The target, a nucleotidyltransferase domain-containing protein from Rhodococcus: MTGDPEIEHHSGKPRTADTDRLLAVLAAHRSGLRDLAHTYCARDIHVFGSVARGDAGPRSDIDLLASFNGPDYEQLMAMLGFAEQLTELLGVAVDVIARELSVDFVPGPTIALEM

The starting binder, a nanobody (VHH): ELQLVESGGGLVQAGGSLTVSCAASGRTYNILMMAWSRQAPGKERELVAGIDNAGNTDYADTVKGRFTISRDNAKNTLYLQMNSLKPEDTAMYYCAAVDRDPDLGGKVRGYWGQGTQVTVSG

A model of the two together, with the target as the first chain:
Amino acid sequence: MTGDPEIEHHSGKPRTADTDRLLAVLAAHRSGLRDLAHTYCARDIHVFGSVARGDAGPRSDIDLLASFNGPDYEQLMAMLGFAEQLTELLGVAVDVIARELSVDFVPGPTIALEM
Amino acid sequence: ELQLVESGGGLVQAGGSLTVSCAASGRTYNILMMAWSRQAPGKERELVAGIDNAGNTDYADTVKGRFTISRDNAKNTLYLQMNSLKPEDTAMYYCAAVDRDPDLGGKVRGYWGQGTQVTVSG
Repeated sequence: MTGDPEIEHHSGKPRTADTDRLLAVLAAHRSGLRDLAHTYCARDIHVFGSVARGDAGPRSDIDLLASFNGPDYEQLMAMLGFAEQLTELLGVAVDVIARELSVDFVPGPTIALEM
Repeated sequence: ELQLVESGGGLVQAGGSLTVSCAASGRTYNILMMAWSRQAPGKERELVAGIDNAGNTDYADTVKGRFTISRDNAKNTLYLQMNSLKPEDTAMYYCAAVDRDPDLGGKVRGYWGQGTQVTVSG
């Protein structure tokens, strides 16, 4: 329940079934997500991309935007390691983008992950 | 897709030297930084050294003074010269890169290589 966002898609269109499935996967693994976020010092985690737009398909990744600590090389390692461990945890491909390494990136709609 | 292929690993005696390399191939936009990481059996992956596109370098404390990272932009190849090797340097060594995609508003993408094994005996 608490991990199931009630947010309608920005355009007012219904979310796809794959969007709902991926959001449910995130909700089902909340404690593991929290533990990995602490391990990699990932903060202010937001879903973006097709899941956040509501138009995910059968092969869609979960795209996450997050902030990390330290100099750029440490952020690179954390970003890649977090994505790798999340993919293993969730059984779905996860892409993680370090907010501070991607300063010009505009993600579009986002969904904040309650941790 | 960017692909990273490591090579040059092998067995070396303690106190010896070895150079590992990482060839980057495929489609790239702007490689902002490259790095070497390593993972020993039963341990978590750790940063060894990094180099950015301006040539600035950074090293883990455990390898400072012994390891040198370098990059040949003409060959699109990353190197790690490892001197004064110790048994605790035994690990799988992975190349990593961050490439910035201007088509996606400057989104960065991270890549790992498959790794090359370095084993230090003695």

The site has a helical part, where target Y73, L76, M77 and L80 meet the binder's framework and CDR loops. Binder CDR3 also reaches target D95 and I97 on a strand, and D104 and F105 in a loop. Numbering runs sequentially along each chain and follows no antibody scheme.

All structures and outcomes here are computed predictions about the interface, not measurements. Each design is compared with the parent sequence, meaning the best design so far.

When T57→V is introduced into the starting binder, predicted binding is essentially unchanged. Neither side chain at this CDR2 position keeps hold of the target, which may be why exchanging a hydroxyl for a methyl matters little. T57 stays.

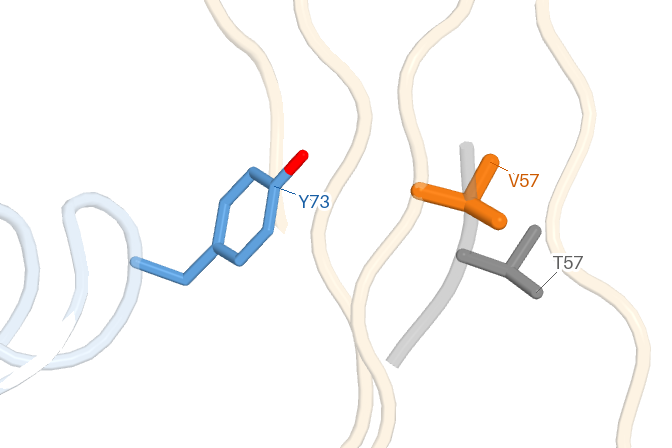
T57→V near target Y73, with the old side chain gray, the new one orange and the target blue. Only one of the repeated predictions is pictured each time, with dashes for its possible hydrogen bonds; some don't hold up in repeat predictions, and the text doesn't count them.

Against the parent sequence, G50→E with L104→I is predicted to bind worse. Binder G50 in CDR2 originally grazes target Y73, and binder L104 in CDR3 grazes target F105. The variant cannot be placed reliably on the target, so contacts cannot tell us which substitution is responsible.

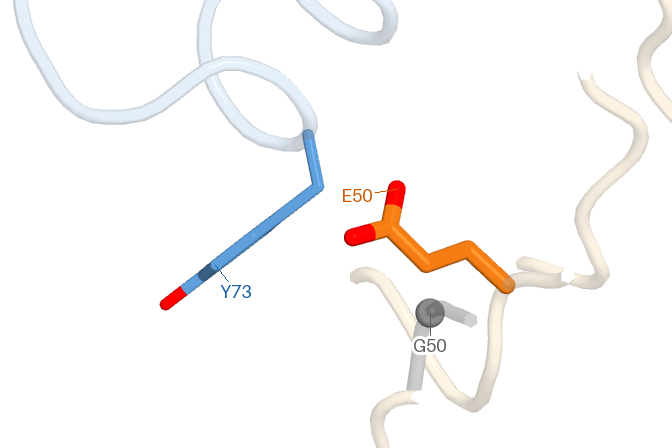
G50→E beside target Y73.

For G50→D alone, the model expects binding to fall. Again no dependable pose emerges, but this time position 50 is isolated. Glycine has no side chain, so aspartate may crowd the space beside target Y73.

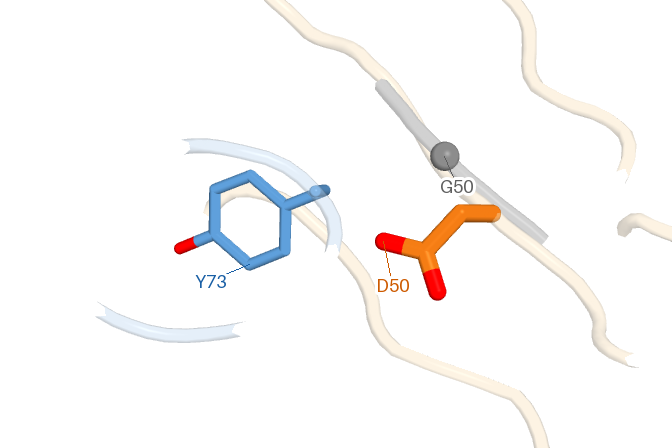
G50→D beside target Y73.

Predicted binding after R100→H is about the same. In CDR3, arginine lies against target D104 and forms a salt bridge with it, whereas the shorter, mostly neutral histidine only brushes it. The bridge seems dispensable here, but with no gain, R100 stays.

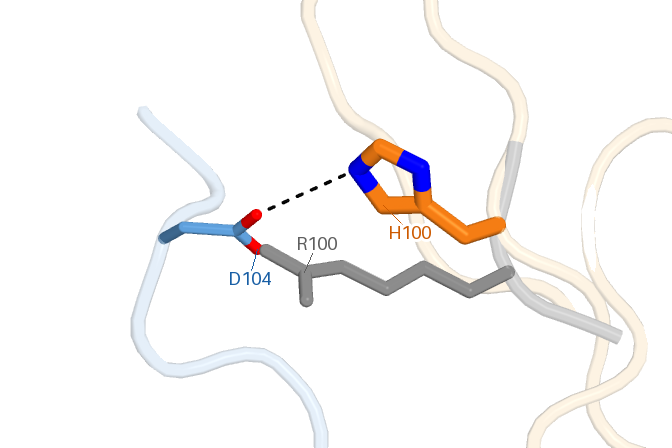
R100→H beside target D104.

Consider G105→Y with G106→E, in CDR3: the prediction is no real change. Both glycines lightly touch target F105, and the first also touches target V106. The tyrosine finds no lasting partner, the glutamate still only skims F105, and binder R100 stops packing against target D104. Neither substitution is kept.

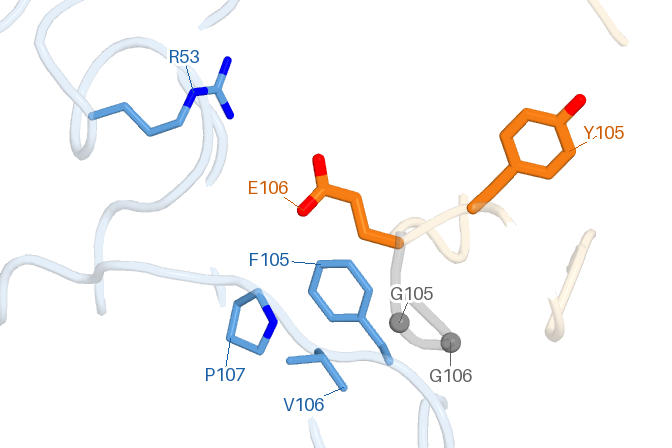
G105→Y and G106→E near target R53, F105, V106 and P107, with the old binder overlaid on the new pose.

Modelled binding under G50→L with V108→L is impaired. The parent's V108, in CDR3, rests on target I97, but the variant gives no trustworthy pose to compare. Crowding at position 50 would fit, although the larger residue at 108 may contribute.

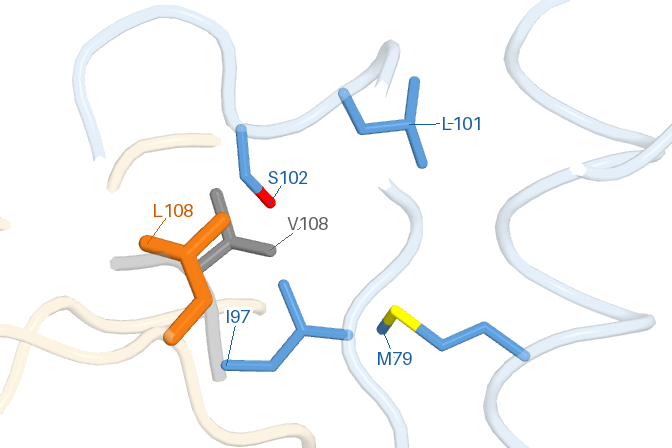
V108→L among target M79, I97, L101 and S102.

When G50→Q is introduced alone, predicted binding weakens and the pose is again uncertain. Glutamine is neutral, so negative charge cannot be the whole problem at this position. Lack of room near target Y73, or a need for glycine's backbone freedom, is a likelier explanation.

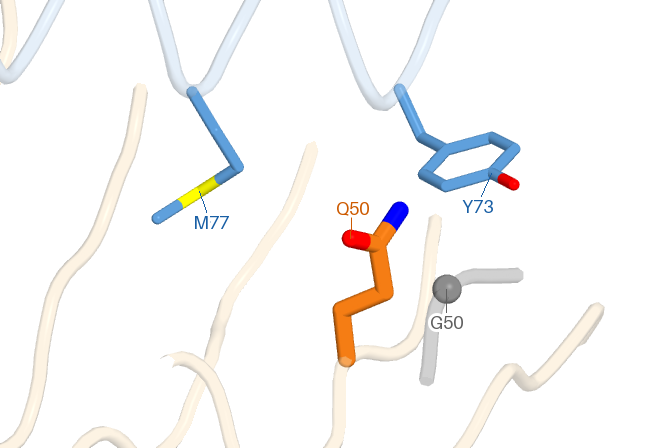
G50→Q near target Y73 and M77.

Compared with the parent sequence, K107→Y is predicted to bind better. This CDR3 lysine forms a salt bridge with target D95 and lies against target I97 and F105. Tyrosine gives up the bridge, keeps both packing partners and adds target F48, while binder M33 loses target D72. Broader packing by the ring plausibly outweighs the lost charge pair. This design becomes the parent sequence.

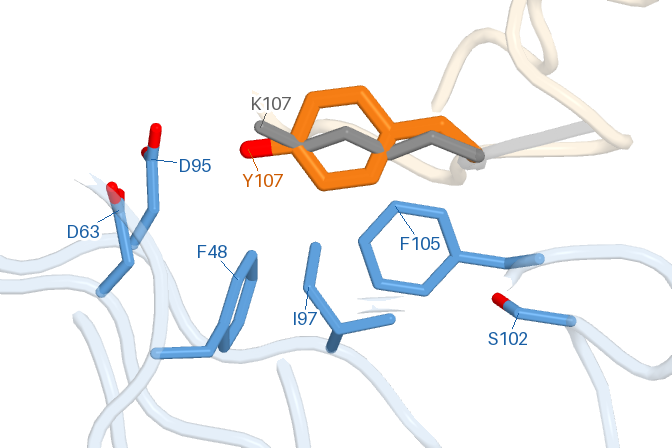
K107→Y among target F48, D63, D95, I97, S102 and F105.

For M33→V with R109→Y, the model expects binding to fall. In CDR1, valine keeps methionine's contacts with target Y73 and L76 and adds D72. In CDR3, tyrosine loses arginine's salt bridge to target D95 and finds no replacement. Binder A35 gains packing on target M77, and binder D58 hydrogen-bonds to target Y73 but approaches the like-charged target E74. The electrostatic costs may outweigh the new contacts.

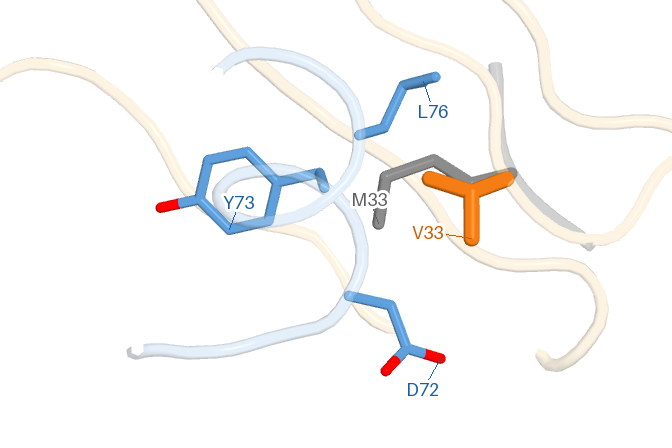
M33→V near target D72, Y73 and L76, with the old binder overlaid on the new pose.

Predicted binding after D101→N is effectively unchanged. Neither the acid nor its amide engages the target steadily from this CDR3 position, so the charge appears unimportant. Binder D101 stays.

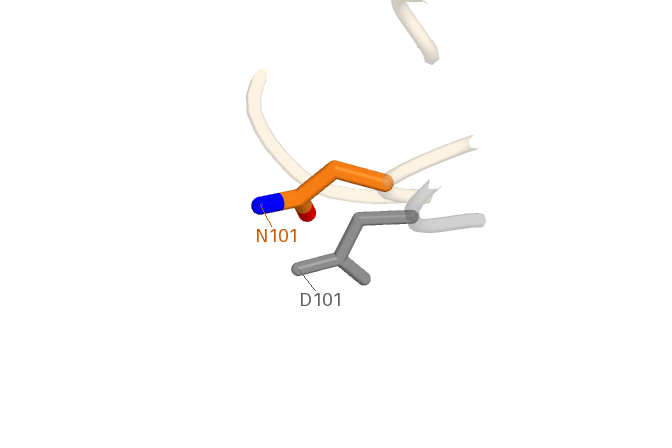
D101→N, with no target residue near enough to draw.

Take G50→Y with G106→Y: the prediction is reduced binding. Neither glycine has a stable target contact in this parent. Binder Y50 now packs against target Y73 and binder Y106 grazes target F105, but binder M33 loses its hold on Y73. A new contact can apparently come at a neighbour's expense.

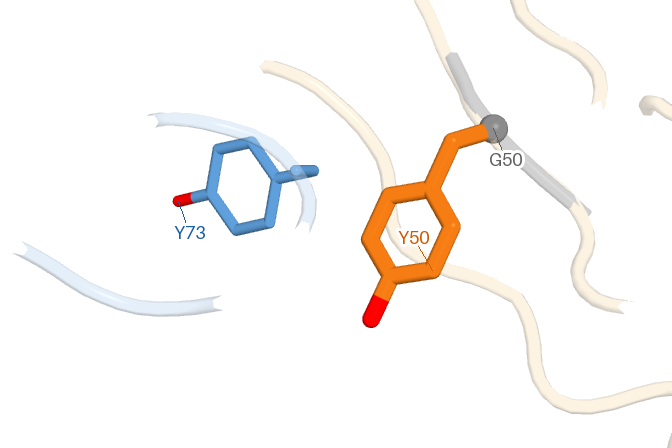
G50→Y beside target Y73, with the old binder overlaid on the new pose.

Modelled binding under Y107→R with G110→M is improved. Arginine, long and positively charged, keeps the packing on target F48, I97 and F105 and restores the bridge to target D95. Where CDR3's G110 merely brushes target L80, methionine contacts target M79, L80, A83, D95 and V96. Binder L32 and D52 gain packing on target L76 and Y73 respectively, and binder Q39 hydrogen-bonds to target E88, while binder R109 loses its D95 bridge. We cannot divide the credit, and both substitutions enter the parent sequence.

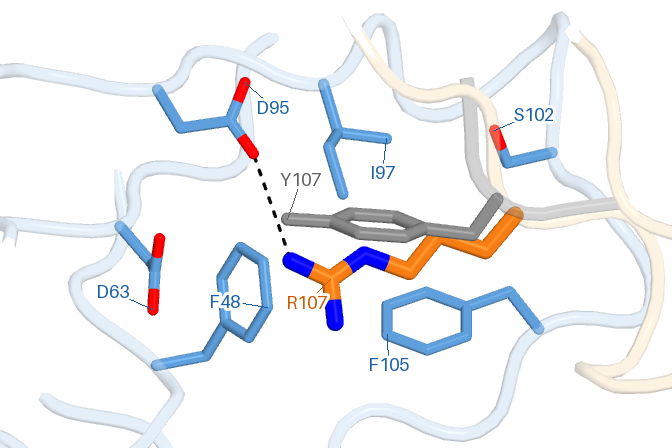
Y107→R among target F48, D63, D95, I97, S102 and F105.

When V98→L is introduced into CDR3, predicted binding improves. Valine contacts target L76, M79 and L80, and leucine only L76 and L80, so local packing does not explain the gain. The longer side chain may reseat the loop: binder A96 now meets target L80, binder G106 makes a backbone hydrogen bond to target S102, and binder R107 adds a salt bridge to target D63. Binder V108 and M110 lose target I97 and V96 respectively. L98 is carried forward.

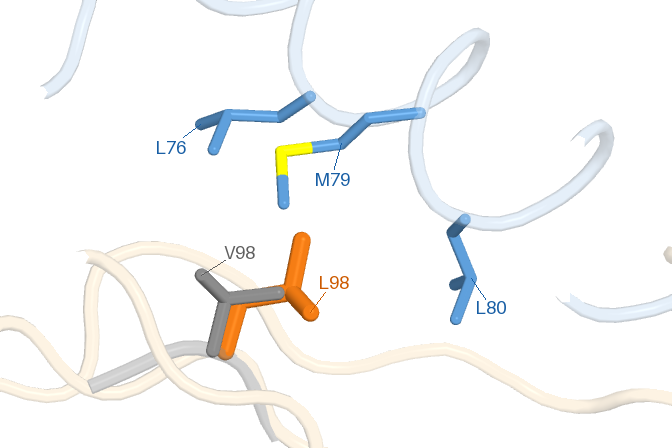
V98→L near target L76, M79 and L80.

Against that parent, G106→N with M110→G is predicted to bind better. Asparagine packs against target D104 in place of glycine's backbone bond to target S102. Removing the methionine trades packing on target M79, L80 and A83 for a light touch on the first two. The pose shifts: binder M33 gains target D72, while binder L47 packs against target Y73 and binder I51 makes a backbone hydrogen bond to it. Binder L32, M33 and S37 lose contacts with target L76, M77 and E84 respectively. The benefit may lie in the overall seating, and both substitutions are kept.

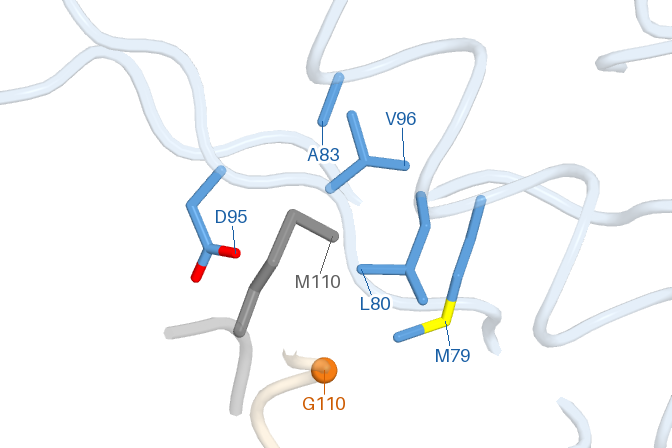
M110→G near target M79, L80, A83, D95 and V96.

For D52→N with D103→E, the model expects binding to hold. Position 52 in CDR2 keeps its backbone hydrogen bond to target Y73, which presumably needs no side-chain charge. Position 103 in CDR3 has no consistent partner either way. The parent sequence stands.

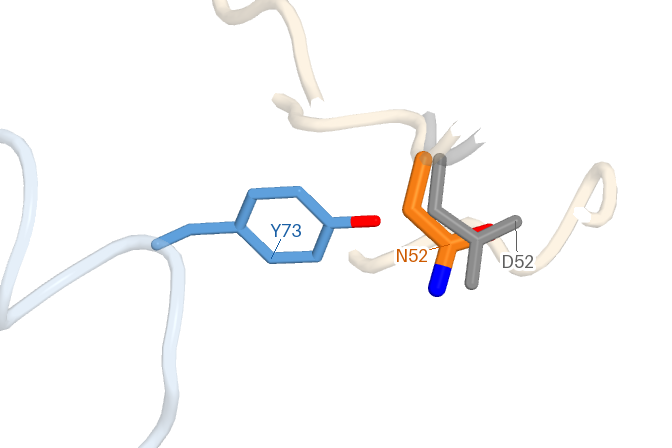
D52→N beside target Y73.

Predicted binding after R109→D with G110→A is reduced. Reversing the charge removes the salt bridge to target D95 and leaves aspartate just touching target I97. Alanine packs against target M79 and L80, and binder A96 and V108 gain contacts, but binder M33, I51 and L98 lose theirs with target L76, Y73 and M79 respectively. The lost bridge is a plausible cause, though it is not isolated.

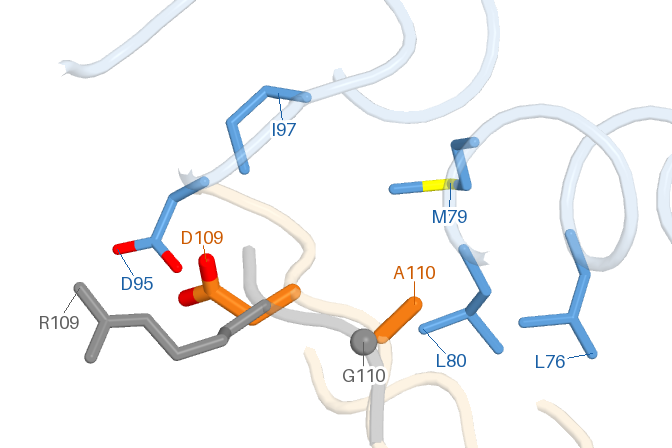
R109→D and G110→A near target L76, M79, L80, D95 and I97.

Now take R107→M with Y111→I: the prediction is weaker binding. Methionine preserves the packing on target F48, I97 and F105 but cannot form arginine's salt bridges to target D63 and D95. Position 111 in CDR3 only skims target L80 before and after, so the missing charge is the likelier explanation.

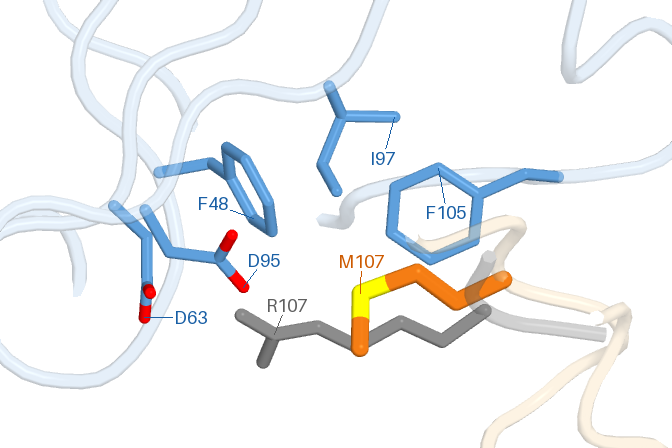
R107→M among target F48, D63, D95, I97 and F105.

Modelled binding under G50→I with N106→D is severely impaired. Isoleucine presses against target Y73, which glycine hardly touches, and Y73 loses its backbone bonds from binder I51 and D52 and its packing with binder D58. Aspartate keeps asparagine's contact with target D104 but brings two negative charges together. Crowding and repulsion may both contribute.

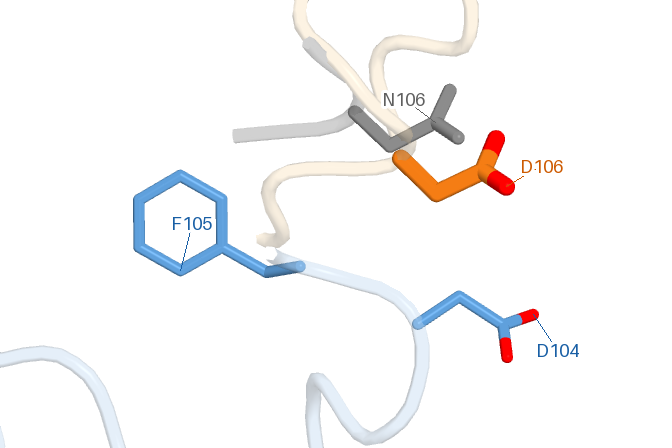
N106→D near target D104 and F105.

The best design overall carries V98→L, G106→N and K107→R, with position 110 back at glycine. It is predicted to bind far better than the start, with a confidently modelled interface.

Its sequence: ELQLVESGGGLVQAGGSLTVSCAASGRTYNILMMAWSRQAPGKERELVAGIDNAGNTDYADTVKGRFTISRDNAKNTLYLQMNSLKPEDTAMYYCAALDRDPDLGNRVRGYWGQGTQVTVSG

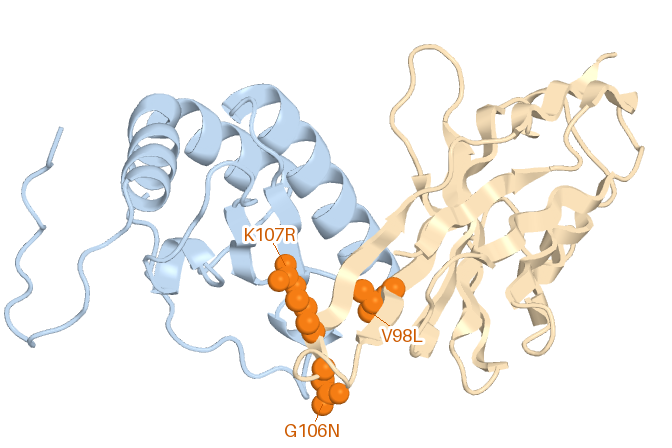
The final complex, with the target pale blue, the binder pale orange and side chains that differ from the start as orange spheres.

The predictions favor a binder that covers the target's helical face with hydrophobic side chains. Binder M33, L47, L98 and W112, helped by S37, together cover target Y73, L76, M77, M79 and L80, and leucine is preferred to valine at 98. They also favor glycine at binder position 50, apparently leaving target Y73 room to reach the CDR2 backbone. Every design with a side chain there fares worse, whether it is acidic, polar, aliphatic or aromatic.

At binder position 107, they favor a large side chain that spans target F48, I97 and F105, with arginine also pairing with target D63 and D95. The best design keeps binder R109 beside D95 and places neutral N106 against target D104. Acidic residues at binder 106 and 109 look best avoided, though that evidence comes from paired substitutions and glutamate at 106 is tolerated in an earlier parent. Bulk at binder 110 is not required, and the substitutions tried at 52, 57, 100, 101, 103 and 105 make little predicted difference.